Designing an antibody against a MoaD family protein

How does an antibody grip a surface where greasy side chains lie beside charged ones? This site on a MoaD family protein from Methanobacterium offers hydrophobic residues on its strands, a lysine and aspartates nearby, and a tail ending in glycines. A binder has to cover the nonpolar parts without burying a charge that has no partner. All structures and outcomes here are computed predictions, untested by experiment.

The target sequence: MPEIKFLSNLADLTGEKSLTIEYDGEVSGLIDNLDTKFKGKDFKTTIIDDAGNVKDFVKILINGNDIRGTGGLSSPVKDDDEIVIFQTLAGG

The starting antibody Fv: VH: QITLKESGPTLVKPTQTLTLTCTVSGFSLTEYGVHWIRQPPGKALEWLGVIFDNDKKRYNAAFMSRLTITKDNSKNQVVLTMNNMDPVDTATYYCARINEPRAAFKYWGQGTLVTVSS VL: DIQMTQSPSSLSASVGDRVTITCKASQDIFIILAWYQQKPGKAPKLLIYDASNLETGVPDRFSGSGYGTDFTFTISSLQPEDIATYFCQQGFSLPATFGQGTKLEIK

Computed backbone of the complex, before any changes:
């Protein structure tokens, strides 16, 4: 199962530093599953803009690689992946 | 073409207030924040602060007590005000912008050297 | 604040040499590290963002690697025009912080 780590403000938002989840698919579907898990916390709207893209100050890394270099929200999530989600420079 | 340019005095006496203006072109201050960064001669760059597109501000704690950043979106101007200048504040002052979605400064002004001397 | 410690502080090398500069962060910054070139009297020029991504128009003899706290910048074959000071910058959190720089000279 992929492991998801939440850093900085996202750890505060979710109430979790990390979790594992049963999931097979693309990052977009993972975000939807996480948004359902964190119902009422505005998880998806915190990291995805109105156009459906990852917000510019949000990083999503799969095994240390920014998904913007691997297909964005269409990037595949594999078993044993480490996924890190955080906000940069927005720490205000 | 994205440009930033610093303007203001180049010589300031100790205890005086420094005011620098960054004039921007090629982008809107309603869409991108502008950062102030300085470099003392022969030393590392120091991040001073930022004013974001939504007027939210962040200051480096080391300068927070004497630093103010404001802007006028319609004039494409961002203003740095730094009170109680001291000779150790002698530096080249830059305004800079991040290249989205990167957390790095791609666009810099030419910089202005400010000397603080009696 | 996140400290960026850069090594070496100065370096002298010959044209064609491989040059390596290191940068260490005081805490995990993942890949959120940039490298800059600065020539005397000029503003910094961004070379590398997100540890390893080459900025547009930057020659491919420049490269970067690293994850977490330990980062490396490499010039594969030093050219005369590469005389400059090089420094790293973390963009993970505010305040943005910079390495003290490495002054590179050609023998």
């Amino acid at each position: 199962m992929p492991e998801i780590k939440f850093l900085s403000n996202l750890a505060d938002l979710t109430g979790e530093k990390s979790l594992t989840i049963e999931y097979d698919g693309e990052v977009s579907g993972l975000i939807d599953n996480l948004d359902t898990k964190f119902k009422g916390k505005d998880f998806k709207t915190t990291i995805i803009d109105d156009a459906g893209n990852v917000k510019d100050f949000v990083k999503i890394l799969i095994n240390g690689n920014d998904i913007r270099g691997t297909g964005g929200l269409s990037s595949p999530v594999k078993d044993d992946d480490e996924i890190v989600i955080f906000q940069t420079l927005a720490g205000g | 073409q994205i440009t930033l340019k610093e303007s203001g005095p180049t010589l300031v006496k100790p205890t005086q207030t420094l005011t620098l203006t960054c004039t921007v072109s090629g982008f809107s201050l309603t869409e991108y924040g502008v950062h102030w960064i300085r470099q003392p001669p022969g030393k590392a760059l120091e991040w001073l602060g930022v004013i974001f597109d939504n007027d939210k501000k962040r200051y480096n704690a080391a300068f927070m007590s004497r630093l103010t950043i404001t802007k006028d979106n319609s004039k494409n101007q961002v203003v740095l005000t730094m009170n109680n200048m001291d000779p150790v504040d002698t530096a080249t002052y830059y305004c800079a912008r991040i290249n989205e979605p990167r957390a790095a400064f791609k666009y810099w002004g030419q910089g202005t050297l400010v000397t603080v001397s009696s | 604040d996140i400290q960026m410690t850069q090594s070496p502080s100065s370096l002298s090398a010959s044209v064609g040499d491989r040059v390596t500069i290191t940068c260490k962060a005081s805490q995990d910054i993942f890949i959120i590290l940039a490298w800059y070139q600065q020539k005397p009297g000029k503003a910094p020029k961004l070379l590398i963002y997100d540890a390893s991504n080459l900025e547009t128009g930057v020659p491919d003899r420049f490269s970067g690697s690293g994850y977490g706290t330990d980062f490396t910048f490499t010039i594969s074959s030093l050219q005369p025009e590469d005389i400059a000071t090089y420094f790293c910058q973390q963009g993970f959190s505010l305040p943005a912080t910079f390495g003290q720089g490495t002054k590179l000279e050609i023998k």

Numbering is sequential along each chain, rather than by an antibody scheme. At the outset, the light chain covers target L7, L61, V84 and F86, and its D50 forms a salt bridge with target K59. Heavy-chain CDR-H3 meets target D56, K59 and R68, and both chains touch target L89. Each variant is made from, and compared with, the best design so far, called the baseline.

1. True or false: heavy-chain I98->L with light-chain F30->V costs the antibody some binding. False; predicted binding improves, and this becomes the baseline. In CDR-H3, leucine rests against target L89 as isoleucine did. In CDR-L1, the smaller valine trades target L7, L61 and V84 for F86, while light-chain G91 gains a backbone hydrogen bond with target L89. The antibody may be seating better, but neither replacement can take the credit alone.

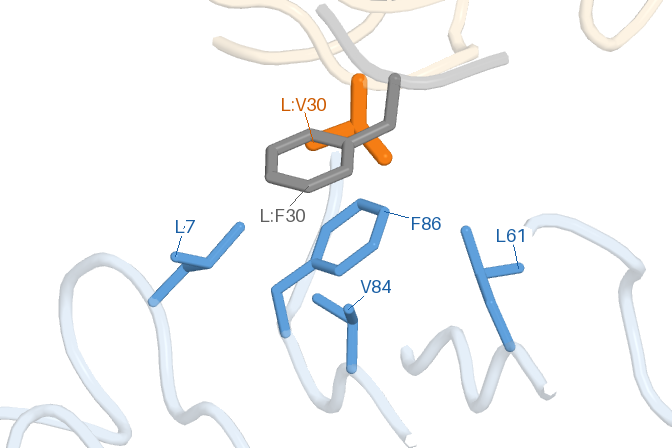
Light-chain F30->V, with the old side chain gray, the new one orange, and target L7, L61, V84 and F86 blue. Dashes in these pictures mark polar contacts in a single prediction; some don't hold up in repeat predictions, and the text doesn't count them.

2. Can you tell me whether binding gets worse or better with light-chain I31->H? Far worse, the prediction says. Either CDR-L1 residue touches target L61, but light-chain Y67 loses target G64, and light-chain D50 no longer sits near the like charge of target D66. A polar ring is plausibly a poor partner for that leucine.

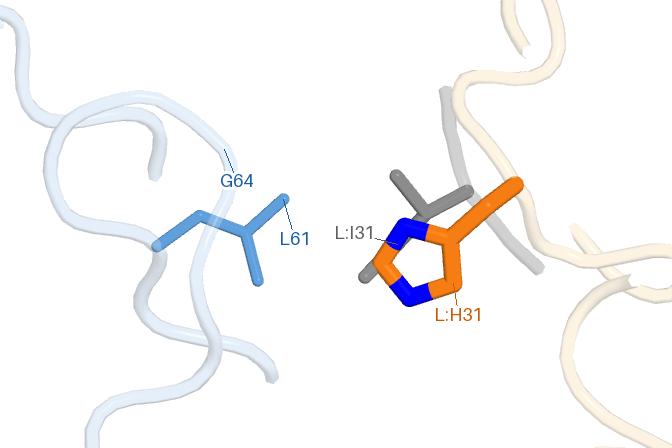
Light-chain I31->H with target L61 and G64.

3. Would you say heavy-chain R58->K damages the interface? No, binding is expected to hold about level, and the baseline stays. This CDR-H2 arginine touches target G92 in the starting design but has no steady contact in the baseline. Lysine has none either, and keeps the charge.

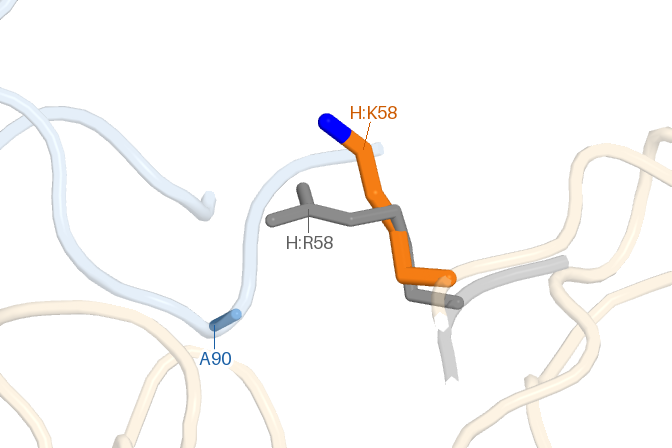
Heavy-chain R58->K with target A90.

4. How would you rate heavy-chain R58->L for affinity: positive, negative or null? Null, by prediction, so it is not kept. Leucine only grazes target A90, suggesting that the positive charge is dispensable here. Light-chain Y67 again loses target G64, so that loss alone probably does not explain the histidine result.

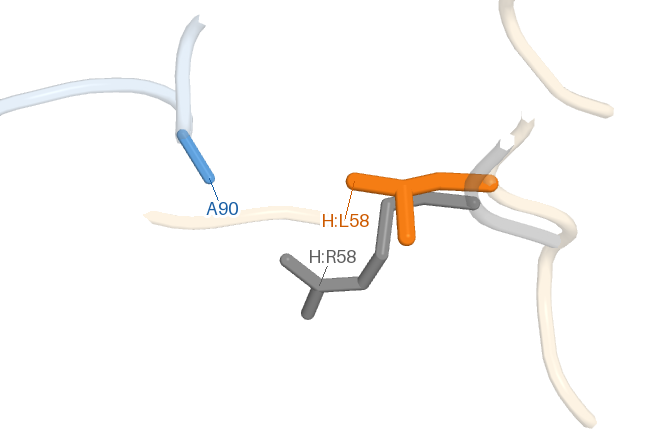
Heavy-chain R58->L with target A90.

5. Would dropping heavy-chain A103->K with light-chain F92->V from the panel mean missing a better binder? No, predicted binding falls sharply. In the baseline, the CDR-H3 alanine touches target L89, while the CDR-L3 phenylalanine lies against target L7 and F86 and hydrogen-bonds to L89 through the backbone. The variant cannot be placed reliably on the target. Crowding by lysine, loss of the aromatic ring, or both could be responsible.

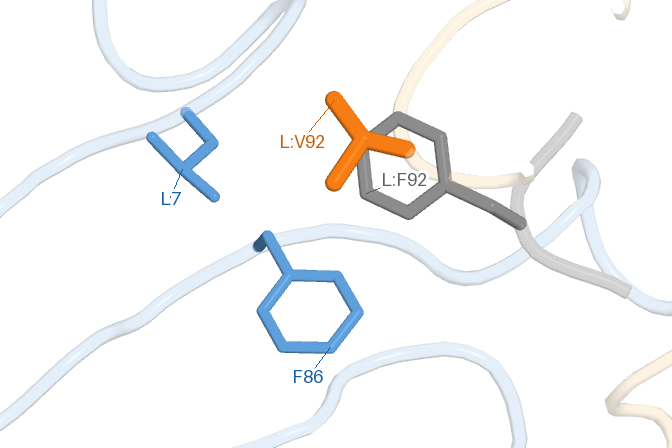
Light-chain F92->V with target L7 and F86.

6. Could you tell me whether heavy-chain L98->V loses or gains affinity relative to the baseline? It loses predicted affinity. Valine still reaches target L89, but contacts change along CDR-H3: heavy-chain P101 leaves target D56 and R68, while heavy-chain R102 gains a salt bridge with D56. Leucine's longer reach may support a better arrangement of the loop.

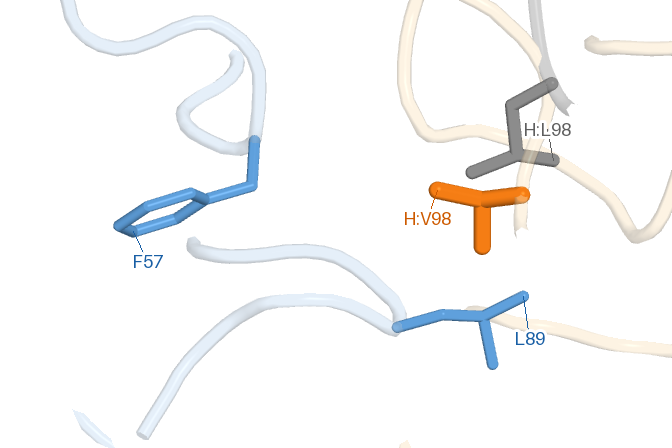
Heavy-chain L98->V with target F57 and L89.

7. True or false: light-chain V30->F with I32->D costs some binding. True, modelled binding declines. Phenylalanine regains target L7, L61 and V84 in place of F86. Its CDR-L1 neighbour, now aspartate, keeps target K59 and F86, loses T88 and forms a salt bridge with K59. That bridge may not repay the cost of stripping water from a charge, or the restored bulk may be at fault.

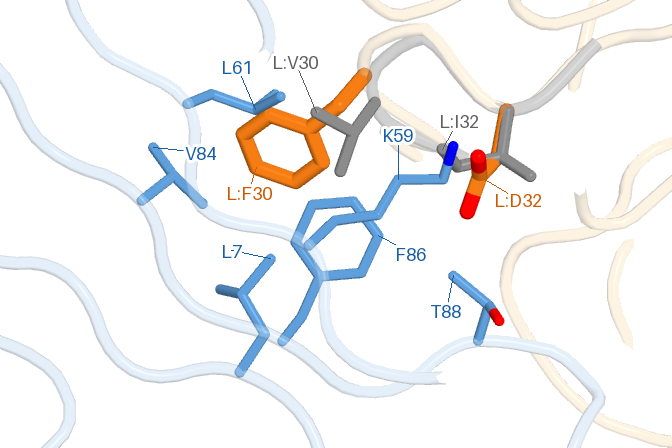
Light-chain V30->F and I32->D with target L7, K59, L61, V84, F86 and T88.

8. Does binding get worse or better with heavy-chain K56->L and A103->K? Much worse, as computed. The original CDR-H2 lysine touches target G92 and the alanine touches target L89, but the variant finds no dependable binding position. Both variants carrying A103->K share this fate, which suggests, without isolating it, that a long charged side chain fits poorly there.

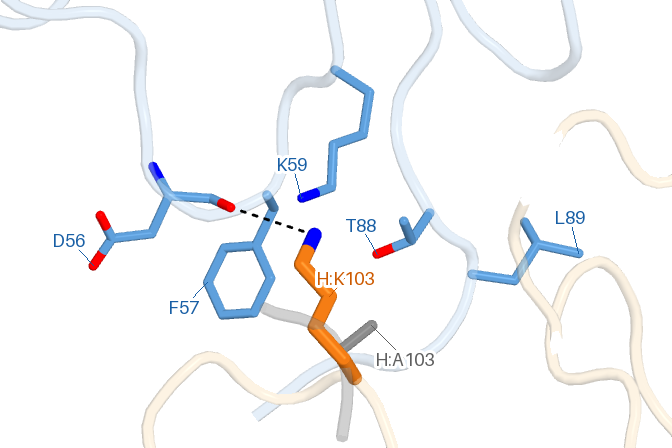
Heavy-chain A103->K with target D56, F57, K59, T88 and L89.

9. Can you say whether light-chain V30->A damages the interface? No, it benefits predicted binding and joins the baseline. Alanine retains target F86. Light-chain F92 adds target S8, light-chain Y67 reaches target L61, and heavy-chain R58 hydrogen-bonds to the backbone of target G92, although heavy-chain contacts with target G91 and R68 lapse. A smaller side chain here seems to let other residues settle in.

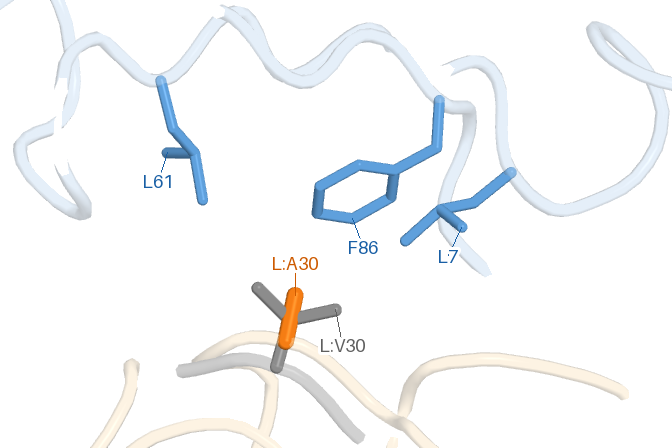
Light-chain V30->A with target L7, L61 and F86.

10. Is heavy-chain K106->L positive, negative or null for affinity? Strongly positive in the prediction, and it is carried forward. Neither CDR-H3 residue makes steady contact with the target. Elsewhere, heavy-chain E100 gains target A90 and the backbone of heavy-chain P101 hydrogen-bonds to target K59, while heavy-chain A103 and light-chain Y67 release target L89 and L61, respectively. An indirect effect on loop shape is possible, but the contacts do not explain so large a gain.

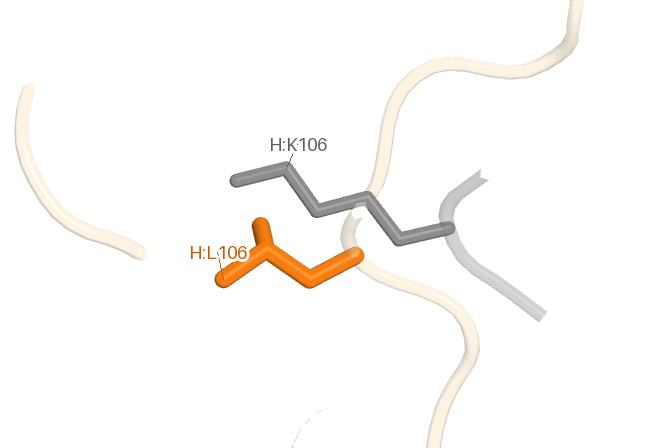
Heavy-chain K106->L, with no target residue close enough to be drawn.

11. Would we miss a better binder by dropping heavy-chain E100->K with light-chain I31->M? No, computed binding is far weaker. Lysine turns a like-charge pairing with target D56 into a salt bridge and trades target A90 for F57. Methionine keeps target L61 and adds K59. However, heavy-chain P101 loses its hydrogen bond to target K59, and light-chain L94 leaves target G92. Better charge pairing apparently cannot offset the combined disturbance.

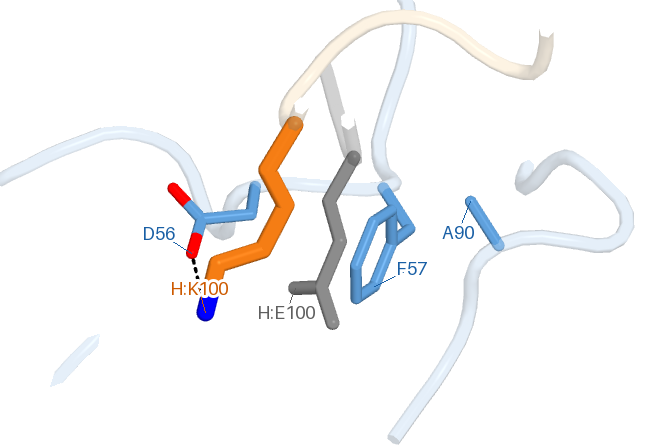
Heavy-chain E100->K with target D56, F57 and A90.

12. Does light-chain I32->S with Q90->Y lose or gain affinity against the baseline? It is predicted to lose a great deal. Isoleucine fits against target K59, F86 and T88, whereas serine merely brushes the latter two. In CDR-L3, glutamine and tyrosine alike hardly reach target L89. Lost packing is one plausible cause, but the replacements are not separated here.

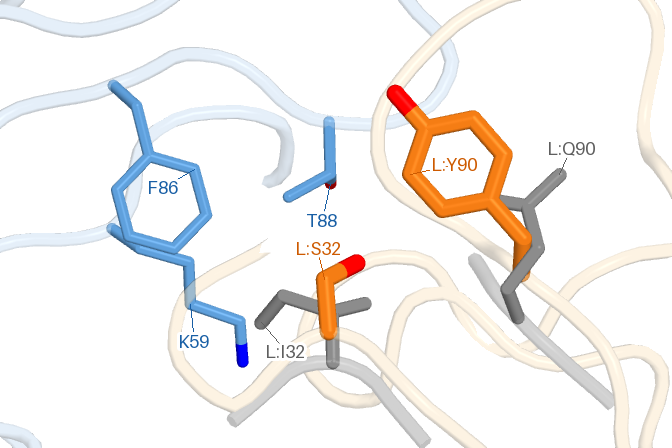
Light-chain I32->S and Q90->Y with target K59, F86 and T88.

13. True or false: light-chain S93->M costs some binding. False; predicted binding is about the same, and the baseline stands. Both CDR-L3 residues only skim target L89, so the added hydrophobic length seems to find little to cover.

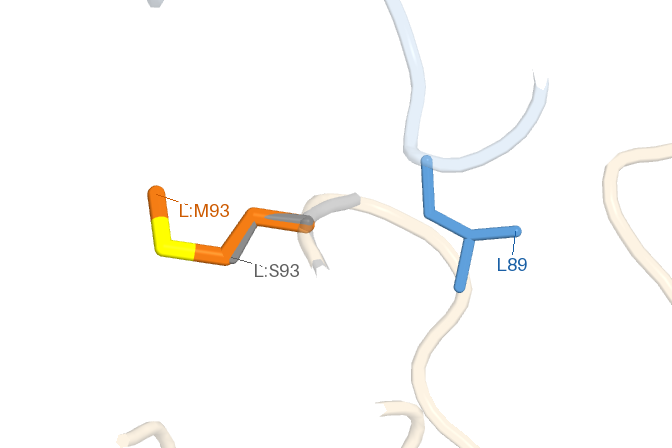
Light-chain S93->M with target L89.

14. Is binding worse or better with light-chain Q90->Y alone? Far worse, as modelled. Although glutamine scarcely touches target L89, tyrosine leaves the antibody without a reliable placement, perhaps because its bulk distorts CDR-L3. This replacement could account for the earlier paired loss, leaving the effect of light-chain I32->S unknown.

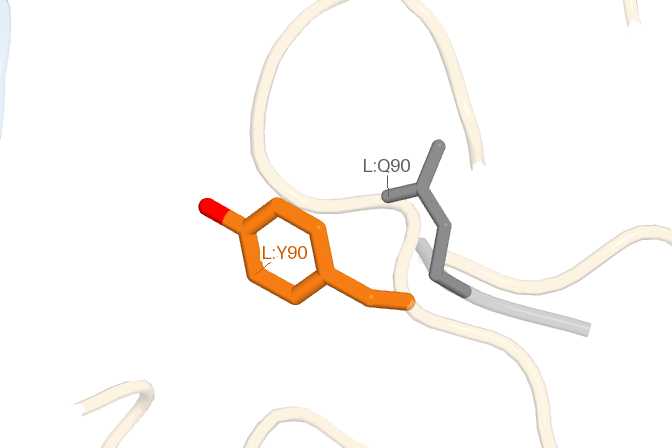
Light-chain Q90->Y, with no target residue close enough to be drawn.

15. Would you say heavy-chain F52->D with light-chain I31->L damages the interface? Yes, binding is expected to suffer. The CDR-H2 ring rests on target G92, while aspartate makes no lasting contact, and light-chain L94 also loses that glycine. Leucine preserves the contact with target L61. A looser hold on the tail is a reasonable inference, though either replacement may contribute.

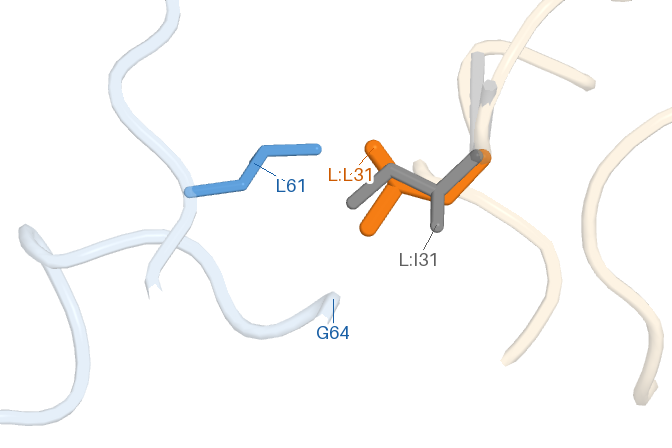
Light-chain I31->L with target L61 and G64.

16. How would you rate heavy-chain L98->Y with E100->W: positive, negative or null? Strongly negative for predicted affinity. Tyrosine gives up leucine's contacts with target L89 and A90 for a glancing touch on T88. Tryptophan lies against target D56 and F57 but loses glutamate's contact with A90. Together, the large rings may displace CDR-H3 from the tail.

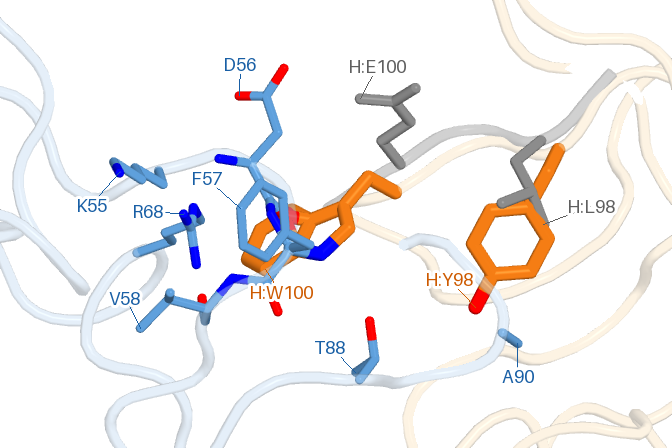
Heavy-chain L98->Y and E100->W with target residues including D56, F57, T88 and A90.

The best design carries heavy-chain I98->L and K106->L and light-chain F30->A. It has a confidently modelled interface and is predicted to bind far better than the start.

Its sequence: VH: QITLKESGPTLVKPTQTLTLTCTVSGFSLTEYGVHWIRQPPGKALEWLGVIFDNDKKRYNAAFMSRLTITKDNSKNQVVLTMNNMDPVDTATYYCARLNEPRAAFLYWGQGTLVTVSS VL: DIQMTQSPSSLSASVGDRVTITCKASQDIAIILAWYQQKPGKAPKLLIYDASNLETGVPDRFSGSGYGTDFTFTISSLQPEDIATYFCQQGFSLPATFGQGTKLEIK

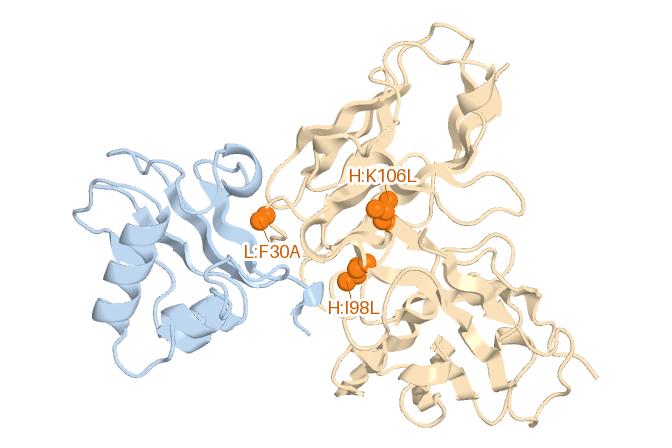
The final complex, with the target pale blue, the antibody pale orange, and side chains that differ from the start as orange spheres.

What, then, does this target want? Over its L7, L61 and F86, the predictions favor a nonpolar light-chain surface: a small residue at 30, isoleucines at 31 and 32, and phenylalanine at 92. Target L89 is held by heavy-chain L98, light-chain L94 and backbone hydrogen bonds from light-chain G91 and F92, while heavy-chain F52 meets the terminal glycine. Target K59 finds polar partners in light-chain D50 and the backbone of heavy-chain P101. Away from direct contact, leucine is favored over lysine at heavy-chain 106.

The predictions disfavor histidine at light-chain 31, tyrosine at light-chain 90 and valine at heavy-chain 98. With less certainty, because the replacements come in pairs, they also argue against lysine at heavy-chain 103 and large rings at heavy-chain 98 and 100. No variant that adds a salt bridge improves, so the predictions favor preserving the nonpolar fit and backbone hydrogen bonds over adding charge pairs.